# Side-chain swaps in a minibinder for a DUF2917 protein

The target was a DUF2917 domain-containing protein from Betaproteobacteria.

Target sequence: MELHLKAPLIALAPGEVIALDDVAGATIKPTRGTVWITEEGDTADFVLRPGERRVVQNEGRTVVQAIDCAWISIRESLPEAA

Starting minibinder sequence: SSRALLEEGVRLLRRSGSSMTTARIMIMVFRANRGDVREAARLLRELAKYASPNGRVLFLVAAMDLERNPDIDSMIRILEEFLREAEEAMQ

Structure prediction before any mutation:
């Protein structure tokens, strides 16, 4: 177990939905496949393809749905890029 | 050999259930089986039996994903990028 990273690699079956709580400030990056992301309190939905990323903006629930098989990396807040 | 790969993967899984260990094992399997998607998928399914709960899902979904989209080199690159980023975060 590598808790110090808090950067799990999570696999989703086609159409699978996961809900993430307490992830404001975390970066979601699909490493494979395409995901649909919705944040509670936000009216826009975001489709992320591999290589794209989104920093979670809101304190509420974030929902991630796989379009087909997907792998996602979730990383806690990163240092500001130089 | 496939048997040797399985034995090494199980050994690594007994030491750690982390996503980094899982990714390293997947890369090992993929590199050894670039021309044999069926064998790669079979090995991933065998390894799932010894994995942590999250690792089991990763192996099973990866096996299904590989059979649907047999681009092993792309999968290796994606996993290598994940490892690189994870290792940088540890510094």
């Amino acid at each position: 177990m590598e808790l110090h990273l808090k950067a799990p690699l999570i696999a989703l079956a086609p159409g699978e939905v996961i809900a993430l709580d307490d992830v404001a400030g975390a970066t979601i990056k699909p490493t494979r496949g395409t995901v649909w992301i919705t944040e509670e309190g936000d009216t826009a939905d975001f489709v992320l393809r591999p290589g794209e990323r989104r920093v979670v903006q809101n304190e509420g629930r974030t929902v991630v749905q796989a379009i087909d098989c997907a792998w996602i990396s979730i990383r806690e807040s990163l240092p500001e890029a130089a | 050999s496939s048997r040797a790969l399985l034995e090494e993967g199980v050994r690594l899984l007994r030491r750690s259930g982390s996503s980094m260990t899982t990714a390293r094992i997947m890369i090992m399997v993929f590199r050894a089986n670039r021309g044999d998607v069926r064998e790669a998928a079979r090995l991933l399914r065998e390894l799932a039996k010894y994995a942590s709960p999250n690792g089991r899902v990763l192996f099973l979904v990866a096996a299904m994903d590989l059979e649907r989209n047999p681009d092993i080199d792309s999968m290796i690159r994606i996993l290598e990028e994940f490892l690189r980023e994870a290792e940088e975060a540890m510094q």

All structures and outcomes described here were predicted by a model and have not been checked by experiment.

Mutant 1. Swapping the binder's asparagine 69 to glutamate, in a loop, was predicted to be strongly deleterious. The backbone of Asn69 had made a hydrogen bond to target Arg32, and the mutant could not be placed reliably on the target. An acid near an arginine might look attractive, and the contacts did not explain the loss.

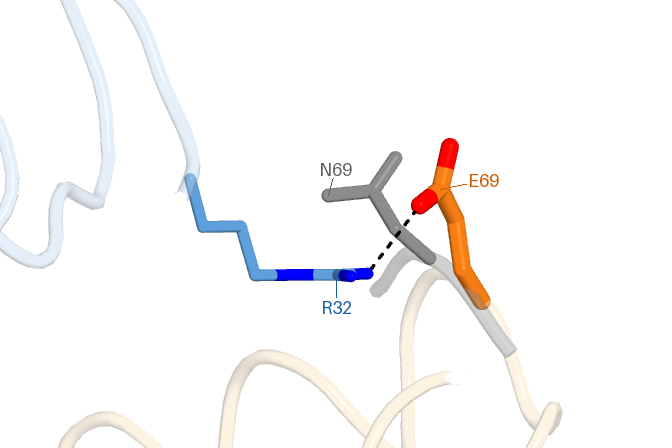
Binder asparagine 69 to glutamate, with the old side chain in gray, the new one in orange and target Arg32 in blue. In every panel, a dashed line is a polar contact in that particular model; the text follows the consensus of the predictions, so the two can differ.

Mutant 2. Changing aspartate 65 to methionine, in helix 4, ranked lower than the start. The aspartate had formed a salt bridge with target Arg32, hydrogen-bonded to target Trp71 and rested against target Cys69. Methionine left the binding mode uncertain, plausibly because an uncharged side chain could not replace those polar interactions.

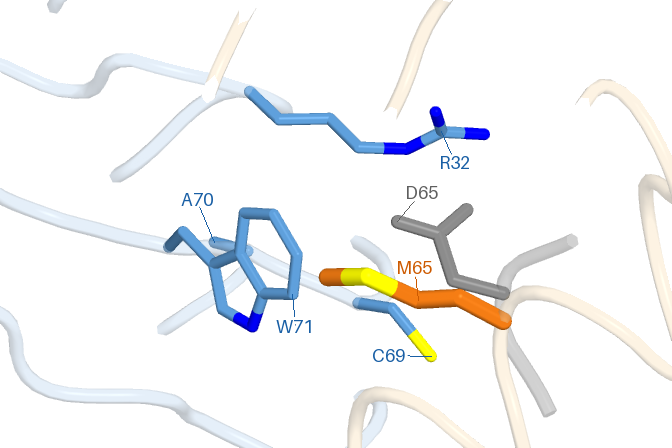
Binder aspartate 65 to methionine, with target Arg32, Cys69 and Trp71.

Mutant 3. In helix 5, the swap of methionine 75 to tryptophan ranked much lower, so the start remained the working design. The flexible methionine had lain against target Arg32 and Trp71. No convincing complex emerged with tryptophan, whose rigid double ring may have been too large for that space.

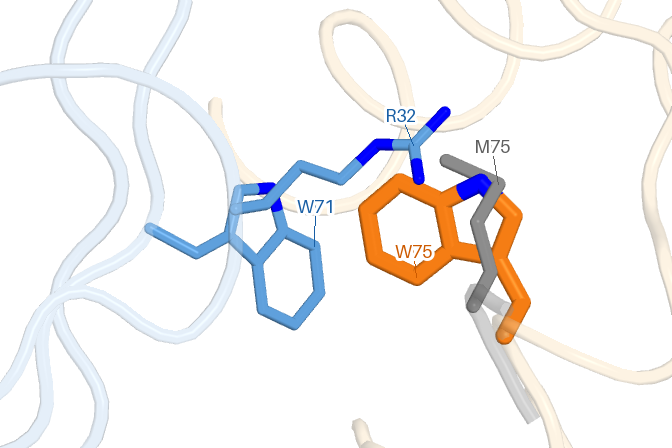
Binder methionine 75 to tryptophan, beside target Arg32 and Trp71.

Mutant 4. Valine 57 to asparagine, in helix 4, was predicted to be beneficial and became part of the working design. Valine had sat against target Ala11, whereas asparagine only grazed it, so the contacts alone did not account for the gain. A small amide may suit a spot beside a target strand, where backbone groups can offer polar partners.

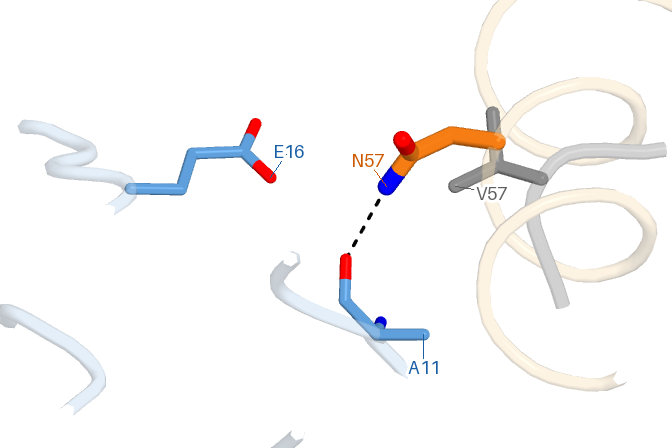
Binder valine 57 to asparagine, with target Ala11 and Glu16.

Mutant 5. Exchanging arginine 68 to lysine, also in helix 4, was predicted to be neutral and was not kept. Both side chains carried a positive charge and formed a salt bridge with the target's Asp68, so the chemistry at this spot hardly changed.

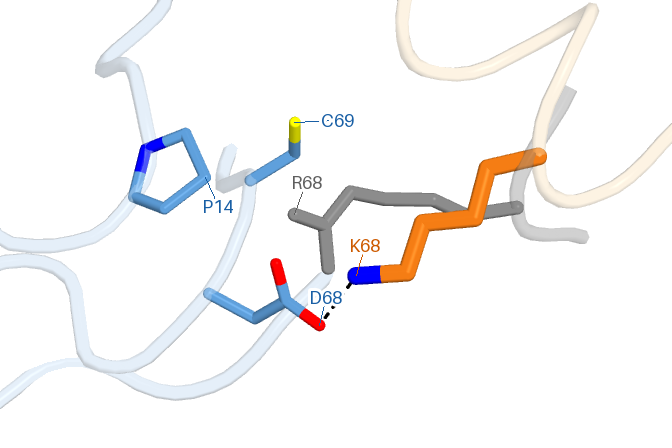
Binder arginine 68 to lysine, near target Pro14, Asp68 and Cys69.

Mutant 6. The design ranked lower with a swap of glutamate 85 to glycine in helix 5. The salt bridge to target Lys29 vanished, and glycine made no lasting contact. Elsewhere, binder Ala62 lost touch with target Trp71, while the backbone of binder Asn69 gained a hydrogen bond to target Arg32. Both the missing charge pair and glycine's tendency to loosen helices could have contributed.

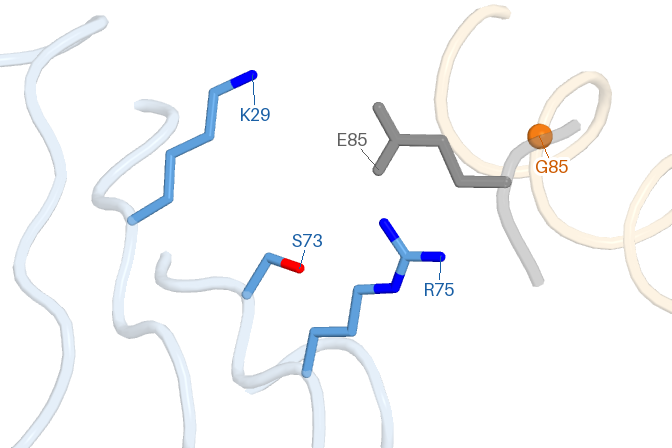
Binder glutamate 85 to glycine, with target Lys29, Ser73 and Arg75.

Mutant 7. Valine 61 to tyrosine, in helix 4, was predicted to be deleterious. Valine had nestled among target Ala11, Leu12, Ala13 and Cys69. Tyrosine added a hydrogen bond to target Glu16 but gave up Cys69, and binder Asp65 lost its hydrogen bond to target Trp71. The large ring probably fitted this patch less well than a compact aliphatic group.

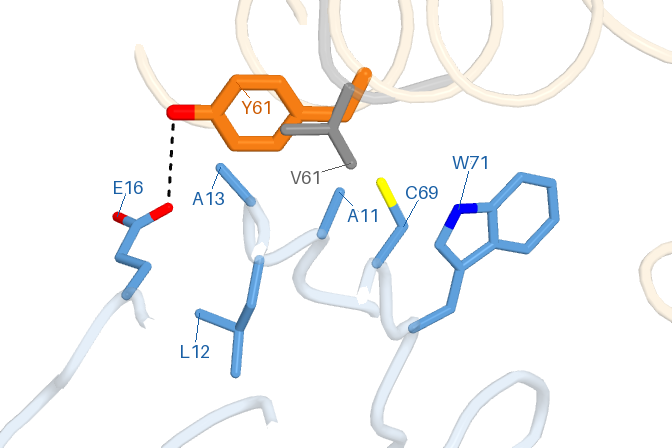
Binder valine 61 to tyrosine, with target Ala11, Leu12, Ala13, Glu16, Cys69 and Trp71.

Mutant 8. Swapping arginine 68 to methionine left the ranking about the same, and arginine stayed. The salt bridge to the target's Asp68 disappeared, and methionine merely brushed target Cys69. Together with the lysine mutant, this suggested that the charge pair added little, as is common for salt bridges exposed to water.

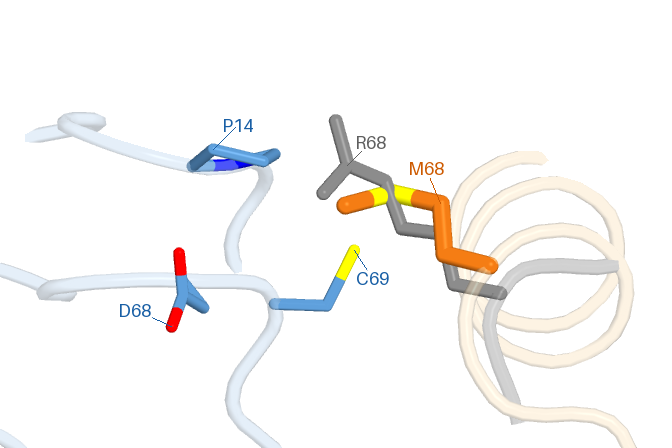
Binder arginine 68 to methionine, near target Pro14, Asp68 and Cys69.

Mutant 9. The prediction for valine 61 to isoleucine was neutral, so valine was retained. Isoleucine still met target Ala11, Leu12 and Ala13, though not Cys69. Binder Phe82 picked up target Ser73, while binder Met64 and Met75 drew away from target Cys69 and Arg32, respectively. The site seemed to accept a slightly larger branched side chain more readily than a ring.

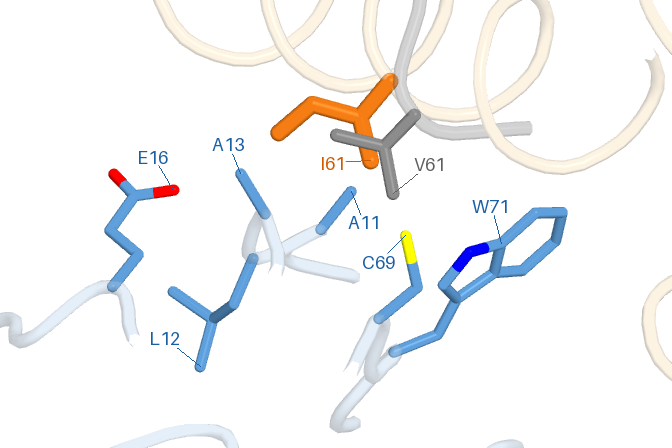
Binder valine 61 to isoleucine, with target Ala11, Leu12, Ala13 and Cys69.

Mutant 10. Asparagine 57 to phenylalanine ranked much lower than the working design. Asparagine had been in only light contact with target Ala11, yet with phenylalanine the model found no dependable arrangement of the two proteins. With asparagine also ahead of valine, the position appeared to favor a small polar residue over hydrophobic bulk.

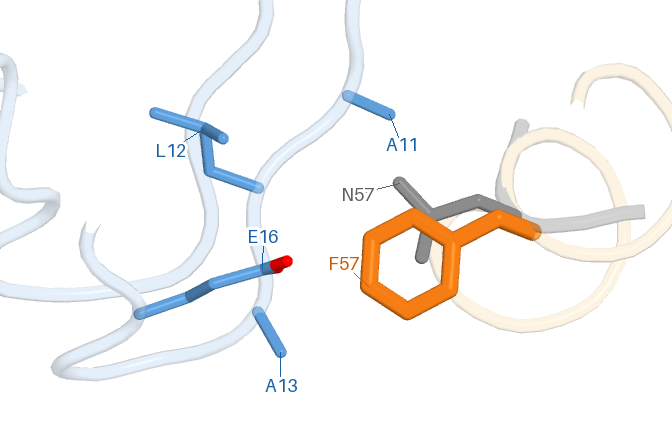
Binder asparagine 57 to phenylalanine, beside target Ala11, Leu12, Ala13 and Glu16.

Mutant 11. Changing phenylalanine 82 to tyrosine, in helix 5, ranked higher, and the swap was carried forward. Phenylalanine had leaned on target Ala7, Pro8 and Leu9. Tyrosine lay against target Ala7, Leu9 and Ser73 and hydrogen-bonded to the Ala7 backbone. The added hydroxyl likely supplied a polar anchor while the ring continued to cover the leucine.

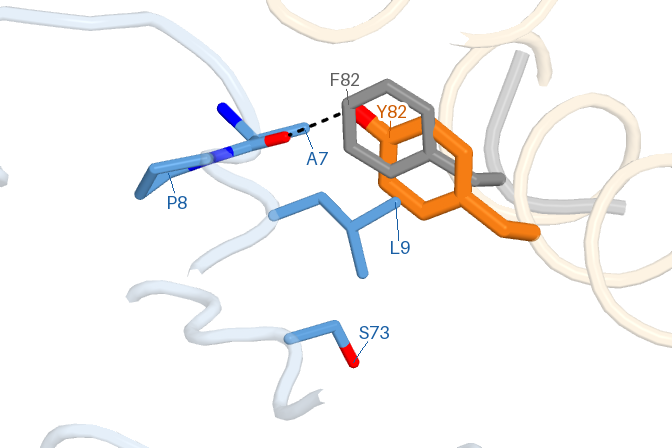
Binder phenylalanine 82 to tyrosine, with target Ala7, Pro8, Leu9 and Ser73.

Mutant 12. Isoleucine 78 to aspartate, in helix 5, was predicted to be beneficial and joined the working design. Isoleucine had touched target Thr31, Arg32 and Trp71. Aspartate concentrated on Arg32, forming a salt bridge, and the backbone of binder Ser74 gained a hydrogen bond to the same arginine. These gains apparently outweighed the losses: binder Asp65 gave up its packing against Arg32 and its hydrogen bond to Trp71, and binder Glu81 lost its salt bridge to target Lys29.

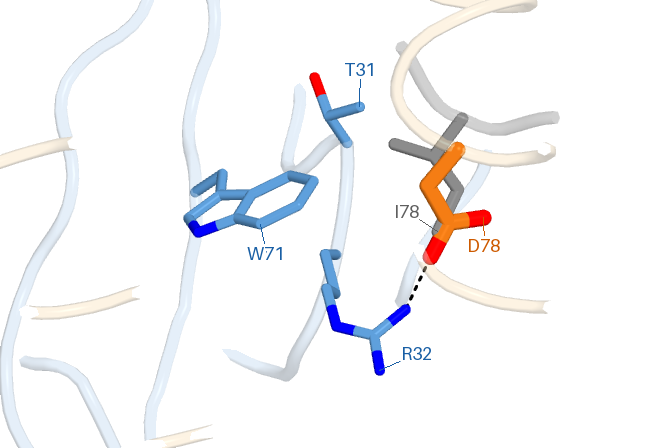
Binder isoleucine 78 to aspartate, with target Thr31, Arg32 and Trp71.

Mutant 13. Shortening leucine 79 to valine, in helix 5, made little difference to the ranking and was not adopted. Either residue reached target Trp71. Binder Ala62 and Asp65 regained their contacts with that tryptophan, and binder Glu81 its salt bridge to target Lys29, but the extra contacts brought no clear predicted benefit.

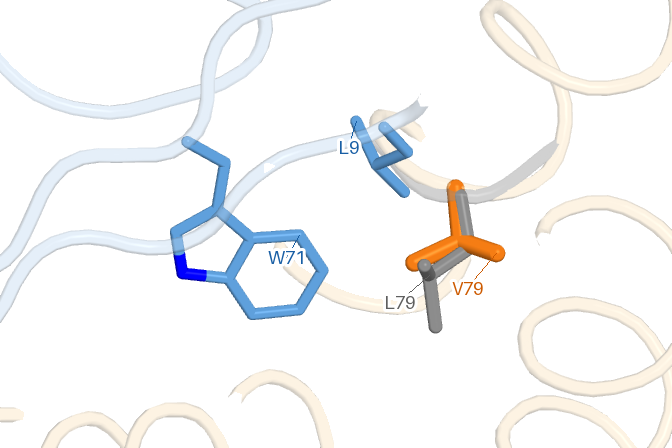
Binder leucine 79 to valine, near target Leu9 and Trp71.

Mutant 14. Further along helix 5, glutamate 81 to tyrosine was predicted to be neutral, leaving the working design unchanged. Glutamate had only skimmed target Lys29, whereas tyrosine hydrogen-bonded to it. Meanwhile, binder Arg77 came close to target Arg32. Repulsion between those like charges may have offset the new bond, or position 81 may simply have mattered little.

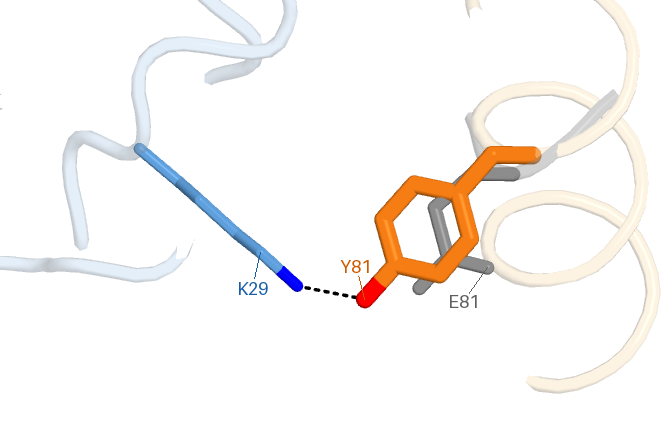
Binder glutamate 81 to tyrosine, beside target Lys29.

Mutant 15. Methionine 75 to tyrosine ranked about level with the working design and was set aside. Tyrosine preserved the contact with target Trp71 and also reached target Arg32, while binder Val61 lost touch with target Ala13. A single aromatic ring thus seemed to fit where tryptophan's larger ring system had not.

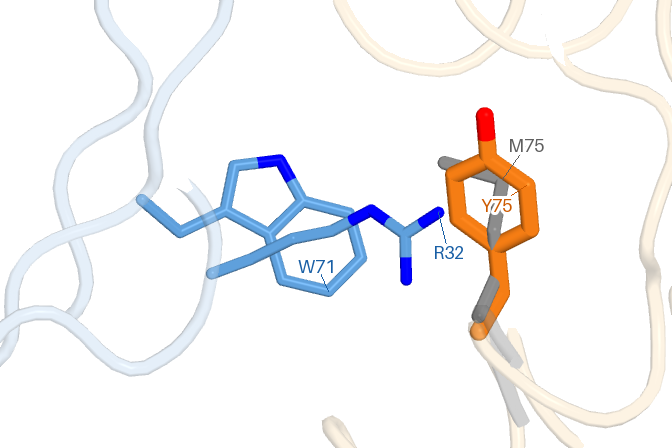
Binder methionine 75 to tyrosine, beside target Arg32 and Trp71.

Mutant 16. In helix 2, swapping serine 19 to valine ranked lower. Serine had tucked against target Pro8 and Leu9 and hydrogen-bonded to the Leu9 backbone. Valine kept only the packing against Leu9, and binder Val61 slipped away from target Ala13. Losing the hydroxyl probably mattered, since valine's side chain cannot pair with a backbone group.

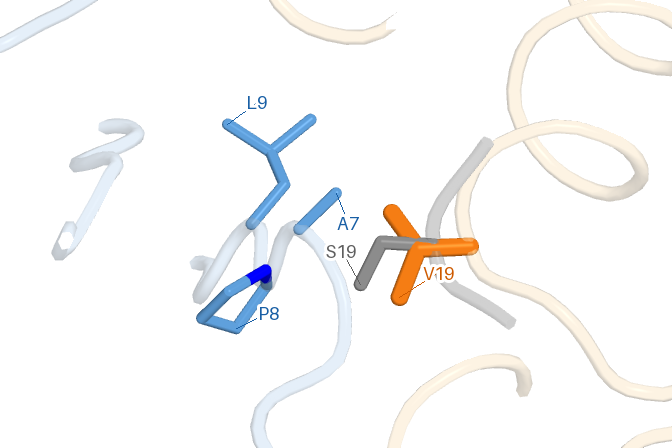
Binder serine 19 to valine, with target Ala7, Pro8 and Leu9.

Mutant 17. Tyrosine 82 to methionine was predicted to be strongly deleterious, so tyrosine stayed. Methionine still touched target Leu9 but lost both target Ser73 and the hydrogen bond to the target's Ala7 backbone. New contacts from binder Leu58 to target Ile10, and from binder Ala62 and Asp65 to target Trp71, did not compensate. Alongside the phenylalanine comparison, this suggested that both ring and hydroxyl were useful.

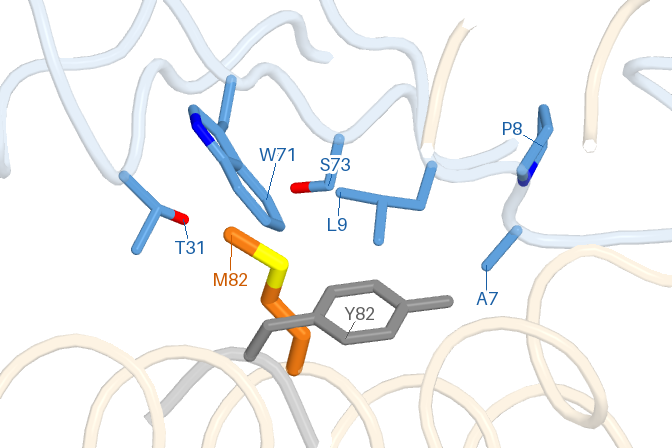
Binder tyrosine 82 to methionine, with target Ala7, Leu9, Trp71 and Ser73.

The best design overall was mutant 12, which combined valine 57 to asparagine, phenylalanine 82 to tyrosine and isoleucine 78 to aspartate. It ranked much higher than the start, and its interface was predicted with confidence. In the final model, binder Asn57 hydrogen-bonded to the backbone of target Ala11, a possible reason for its advantage.

Final sequence: SSRALLEEGVRLLRRSGSSMTTARIMIMVFRANRGDVREAARLLRELAKYASPNGRNLFLVAAMDLERNPDIDSMIRDLEEYLREAEEAMQ

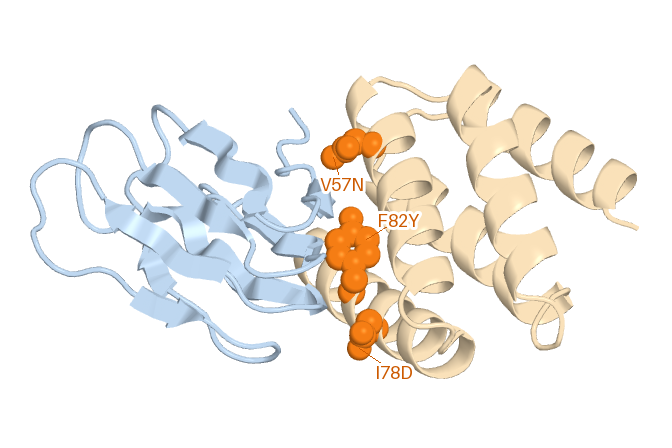
The final complex, with the target in pale blue, the binder in pale orange and the side chains that differ from the start as orange spheres.

For this target, the predictions favor a binder that offers hydrogen bonds to the backbone from Ala7 to Ala11. Binder Tyr82 served target Ala7, binder Ser19 and Asn54 served target Leu9, and binder Asn57 served target Ala11. They also favor acidic side chains facing the target's positive charges, with binder Asp65 and Asp78 at Arg32 and binder Glu85 at Lys29.

Between these polar anchors, the model prefers hydrophobic residues of suitable size: valine or isoleucine at binder position 61 and, against target Trp71, methionine or tyrosine at 75 and leucine or valine at 79. Binder Met26, Leu58 and Met64 added packing but, like Asn54, were never varied. Binder positions 68 and 81 tolerated the swaps tried.

The predictions argue against large rings at binder positions 57 and 61, tryptophan at 75, methionine at 82 and glutamate at 69, and against removing the hydroxyl at 19 or the acids at 65 and 85.